The starting design was a 125-residue nanobody (VHH) directed at a bacterial DUF4325 domain-containing protein. All structures and binding effects reported here were computed, not measured.

Target sequence: MNKKPEIIINIYDYAGSFAENKDVARTIREKYLFPALKEGKHVILDYSKVDSTTQSFTHALISSAIKNFKEDFFNIVSFKSCTETVRDIIGIVTEYMQKHI

Starting nanobody, numbered sequentially rather than by an antibody scheme: EVQLVESGGGLVEAGGSLRLSCVASGLTFSTYTMAWFRQVPGQEREFVSHINRDGTFPYYADSVKGRFTISRDNAKNAMYLQMNELKPDDTAVYYCAAGRGLRPMTDTPRSFDFWGQGTQVTVSS

The binder sat on the target through two loops. In CDR2, F57 lay against target strand residues including H42 and I44, while N52 and R53 hydrogen-bonded to the target's helical N75. In CDR3, P104 rested on target F79, I90 and T94, M105 made a backbone hydrogen bond with target F79, and R110 formed a salt bridge with target E84. Each candidate was built on the best design so far, called the working design.

## Candidate 1

G99L/M105L/T108S changed CDR3. Binder G99 had no stable target contact, M105 met target N75, S78 and F79, and T108 grazed target R87. The candidate was predicted to outperform the start and became the working design. L99 made no stable contact either. L105 kept the packing against target S78 and the backbone bond to F79 but lost the N75 contact and the hydrogen bond to S78. Binder S108 hydrogen-bonded to target R87, which may have helped, though no substitution was isolated.

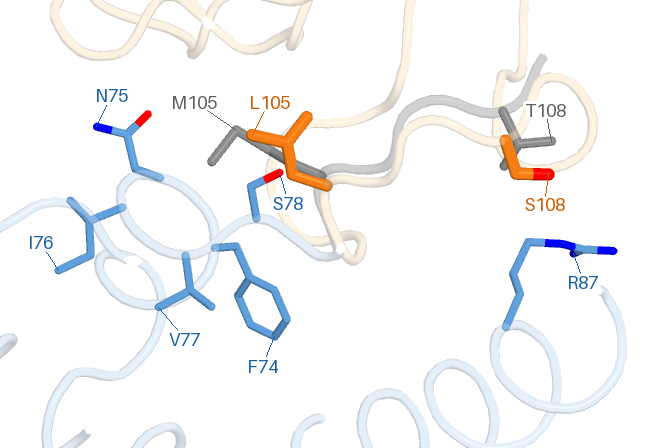
M105L and T108S (old side chains gray, new orange) near target N75, S78 and R87 (blue). Dashes in these pictures mark polar contacts in a single prediction; the description keeps to bonds found in a majority of the models.

## Candidate 2

F57K/P58K/G101E introduced charges into both loops. Binder F57 had contacted target E6, H42, I44 and I76, P58 had no stable contact, and G101 brushed target F74. With these in place, the target was predicted to be engaged far worse. No reliable pose emerged. Lysine probably suited the partly hydrophobic site of F57 poorly, but the other substitutions may have contributed.

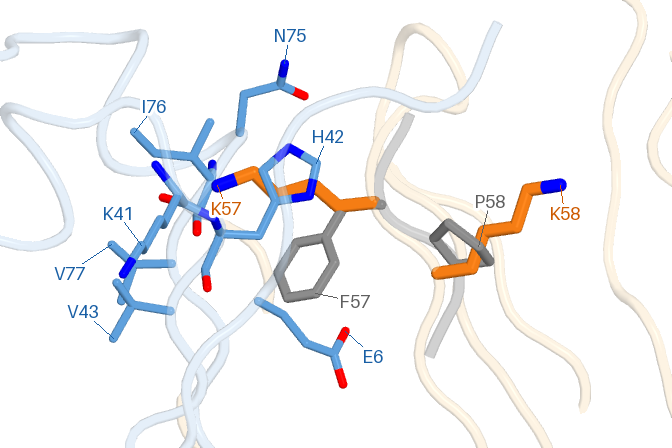
F57K and P58K, laid onto the earlier design's pose, near target E6, H42 and I76.

## Candidate 3

T31S removed a methyl group from a binder CDR1 residue with no stable target contact. The binder's modelled hold was about unchanged, and the substitution was not kept. S31 also stayed clear of the target, which probably explained the indifference.

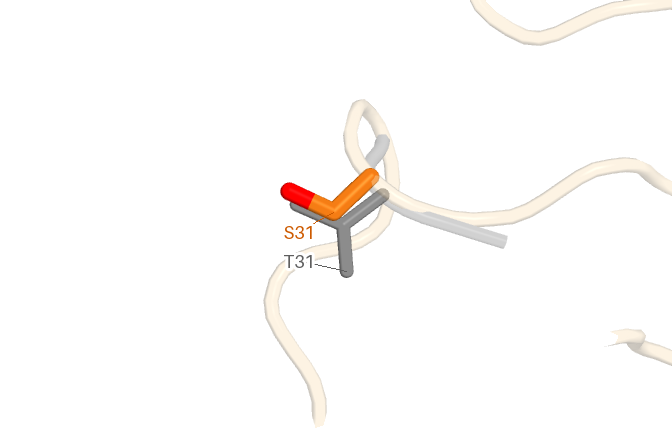
T31S, with no target residue close enough to be drawn.

## Candidate 4

D107N neutralized a CDR3 aspartate that lay against target K80 and hydrogen-bonded to the backbone of target S81. It was predicted to be strongly detrimental to binding. The complex could not be modelled with confidence. Asparagine has nearly the same shape, suggesting that the carboxylate mattered, as a hydrogen-bond acceptor or a negative charge beside the lysine.

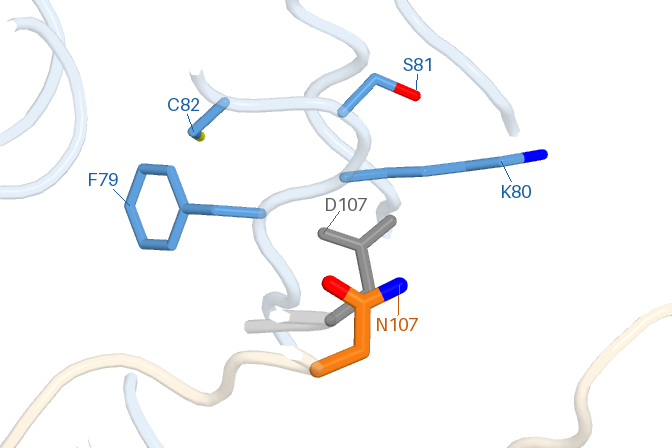
D107N near target F79, K80 and S81.

## Candidate 5

R103F replaced a CDR3 arginine that only skimmed target F74. Predicted association was heavily disfavored relative to the working design. No dependable pose was found, and so slight an original contact did not explain the loss. A rigid ring may have crowded the interface or reshaped the loop.

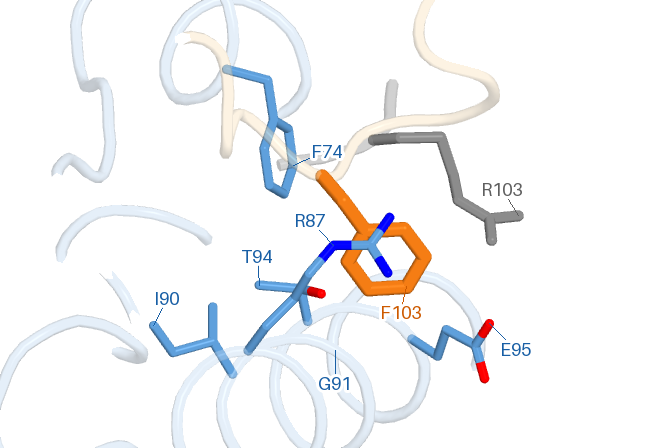
R103F near target F74, I90 and T94.

## Candidate 6

S111M lengthened a CDR3 side chain at the fringe of target R87. This binder was predicted to underperform the working design. M111 settled against that arginine, so the added contact brought no benefit, perhaps because a nonpolar chain made a poor neighbor for a charged group.

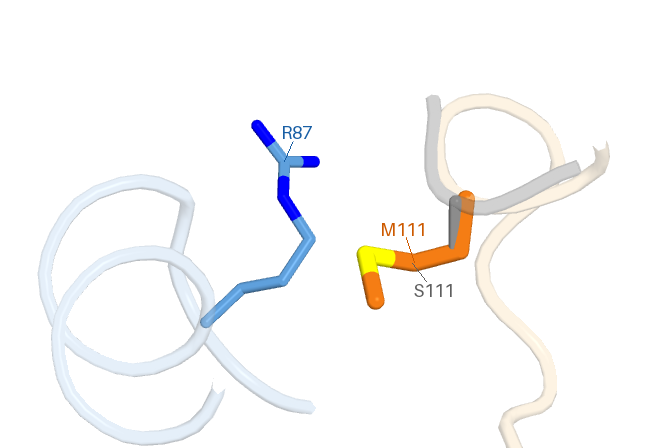
S111M beside target R87.

## Candidate 7

S108W exchanged the binder serine that hydrogen-bonded to target R87 for tryptophan. Modelled engagement was far worse than for the working design, and the pose was uncertain. The large indole probably could neither reproduce that bond nor fit where serine and threonine had.

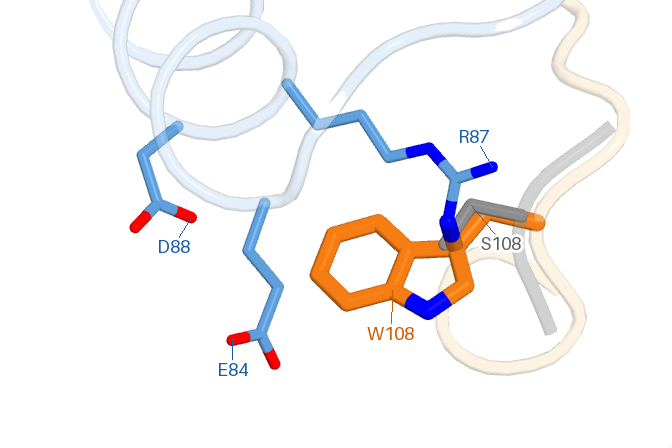
S108W near target E84, R87 and D88.

## Candidate 8

N52L/R53E/P58T altered CDR2, where N52 and R53 both hydrogen-bonded to target N75 and P58 had no stable contact. The predicted hold was much weaker, with no trustworthy pose. Leucine lacks the hydrogen-bonding amide of asparagine, and glutamate could have repelled target E71, but these effects were not separated.

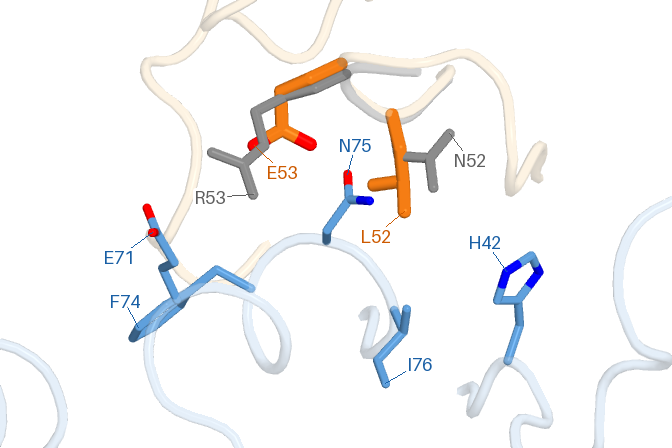
N52L and R53E, laid onto the earlier design's pose, near target E71, F74 and N75.

## Candidate 9

L105G removed the side chain from a binder residue that rested on target S78 and made a backbone bond with target F79. It was predicted to be detrimental to binding. The backbone bond survived, but the S78 packing disappeared and the interface shifted. Binder H50 reached target K80 and binder P104 traded target T94 for R87, while binder L102 left target E71. The leucine had probably helped to seat the loop.

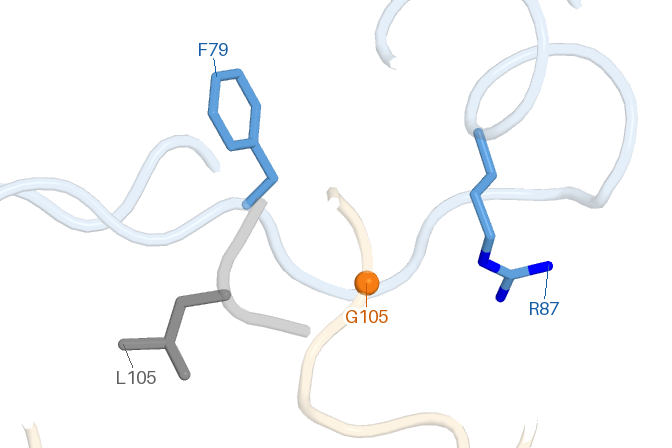
L105G near target F79 and R87, with the old binder laid onto the new pose.

## Candidate 10

L102R replaced a CDR3 leucine that lay against target E71 and F74 and hydrogen-bonded through its backbone to target Q98. Predicted association was favored, and this candidate became the working design. R102 kept the Q98 bond and added a salt bridge with target E71. Binder T56 and P58 also gained contacts with target K4, H42 and K3. Arginine likely suited the site because its long stem could still pack while its tip paired with the acid.

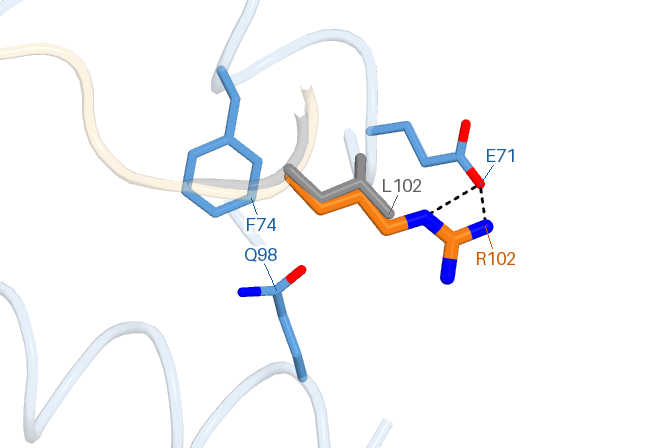
L102R near target E71, F74 and Q98.

## Candidate 11

N52V/F57L/S111N changed binder residues that had, respectively, hydrogen-bonded to target N75, covered the target patch around H42 and I44, and grazed target R87. The candidate was predicted to underperform the working design by a wide margin. Its placement on the target was unresolved. Losing the amide at 52 or the ring at 57 was a plausible cause, though neither was isolated here.

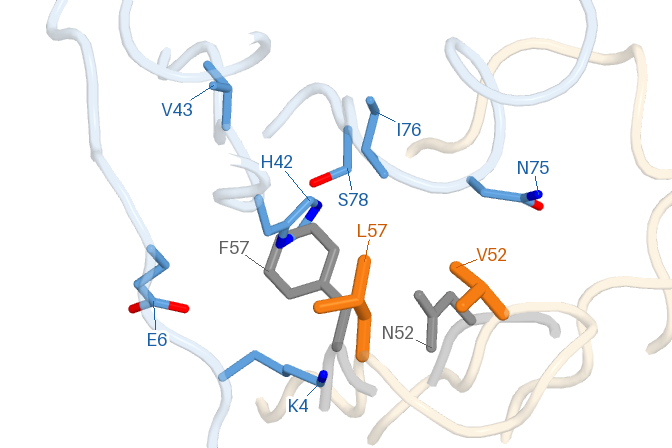
F57L and N52V near target E6, H42, N75 and I76.

## Candidate 12

T33A trimmed a binder CDR1 residue with no stable target contact. With it in place, the target was predicted to be engaged better, and it was carried into the working design. A33 made no stable contact either, but CDR2 rearranged. Binder N52 and D54 gained hydrogen bonds to target N75, and binder R53 gave up one to N75 while forming a salt bridge with target E71. Binder T56 lost its bond to target H42. The benefit was probably indirect, with the smaller side chain letting CDR2 settle differently.

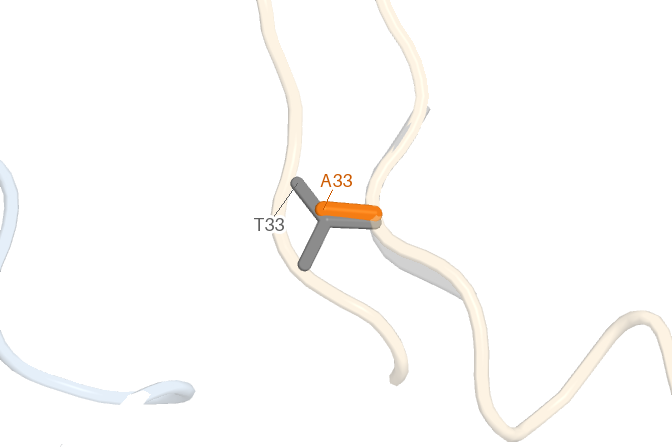
T33A, with no target residue near enough to appear.

## Candidate 13

F57T removed the binder's aromatic ring from target E6, H42, I44 and I76. The computed hold was much weaker. Of those partners, T57 reached only H42, with which it hydrogen-bonded, and binder R53 lost its salt bridge to target E71. The new polar contact apparently could not replace broad packing over the isoleucines.

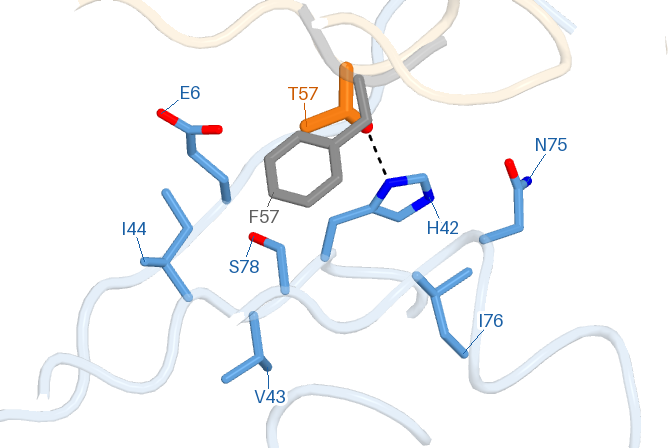
F57T near target E6, H42, I44 and I76.

## Candidate 14

L105S put a small polar residue in place of the binder leucine that contacted target S78 and F79. It was predicted to be strongly detrimental. S105 kept both the S78 contact and the F79 backbone bond, although binder R102 no longer packed against target Q98. These contacts did not account for so large a loss. Taken with L105G, the result suggested a need for nonpolar bulk here.

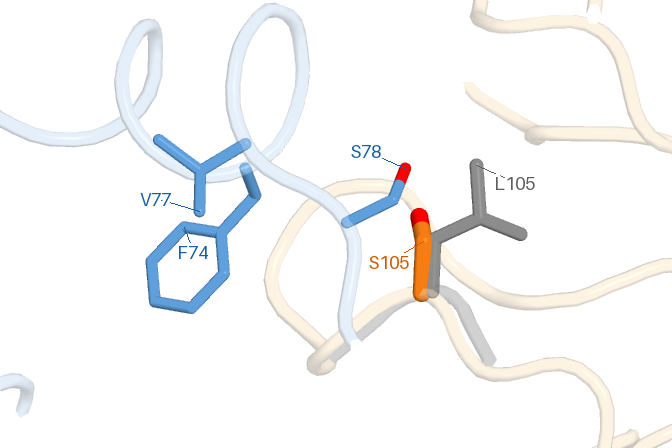
L105S near target F74, V77 and S78.

## Candidate 15

F57G deleted the binder side chain spanning target E6, H42, I44 and I76. Predicted association was heavily disfavored, and no credible pose remained. Glycine presumably left the patch uncovered and loosened CDR2, consistent with the poor showing of every candidate lacking this phenylalanine.

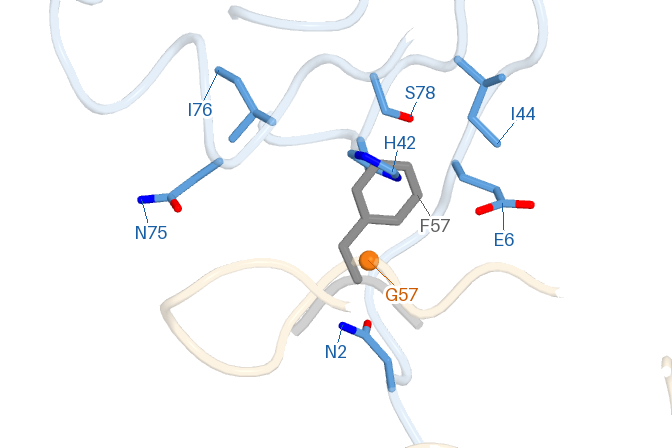
F57G near target E6, H42, I44 and I76.

## Candidate 16

D107G removed the binder carboxylate beside target K80 and S81. This binder was predicted to fall far short of the working design. G107 lost both contacts and only brushed target F79, and the salt bridge from binder R53 to target E71 disappeared. As with D107N, the missing acidic group was the likely cause.

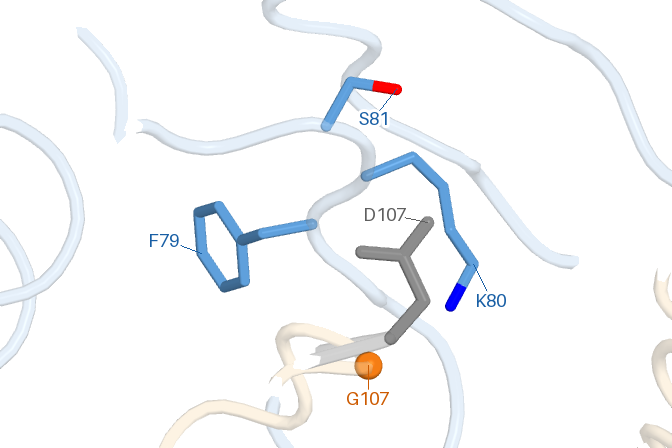
D107G near target F79, K80 and S81.

## Candidate 17

T56S/R102Q/R103G touched both loops. Binder T56 had lightly contacted target K3, K4 and H42, R102 had engaged target E71, F74 and Q98, and R103 had skimmed target F74. Modelled engagement was far worse. S56 hydrogen-bonded to target H42, binder Y59 bonded to target K80, and G103 made only marginal contacts. Q102 kept just its backbone bond to target Q98. The lost E71 salt bridge probably contributed, but R103F had also fared poorly, so position 103 may have shared responsibility.

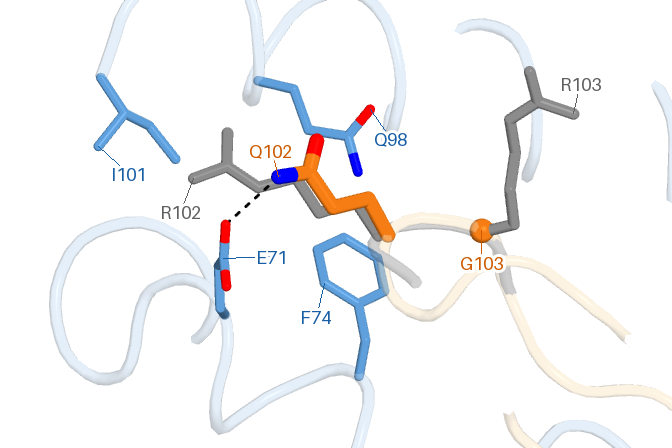
R102Q and R103G near target E71, F74 and Q98.

## Final design and target preferences

The best design was candidate 12, carrying T33A/G99L/L102R/M105L/T108S. It was predicted to bind far better than the start, with a confidently modelled interface.

Final sequence: EVQLVESGGGLVEAGGSLRLSCVASGLTFSTYAMAWFRQVPGQEREFVSHINRDGTFPYYADSVKGRFTISRDNAKNAMYLQMNELKPDDTAVYYCAALRGRRPLTDSPRSFDFWGQGTQVTVSS

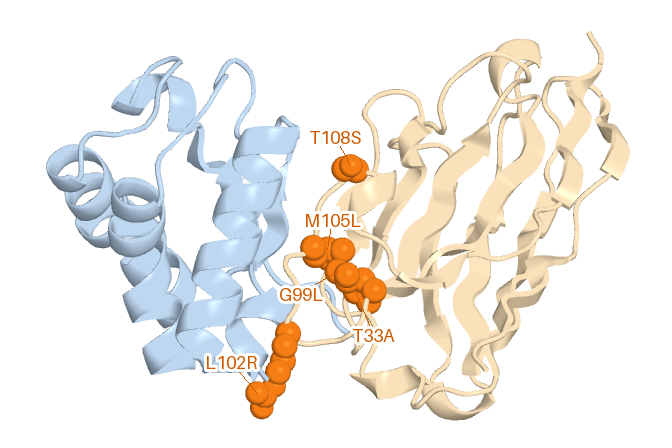
The final complex, with the target pale blue, the binder pale orange and side chains differing from the start as orange spheres.

In CDR2, the predictions favored an aromatic F57 over target H42, I44 and I76, hydrogen-bonding N52 and D54 around target N75, and a positive R53 facing target E71 and D72. A small residue at binder position 33 appeared to support this arrangement.

In CDR3, they favored arginine at 102 against target E71, a bulky nonpolar residue at 105 beside target S78 and F79, and aspartate at 107 by target K80 and S81. Binder P104 on target F79, I90 and T94 and binder R110 paired with target E84 completed the interface, although neither was varied.

The predictions argued against shrinking binder positions 57 or 105, neutralizing D107, replacing R103, or placing large hydrophobic residues at 108 or 111 near target R87.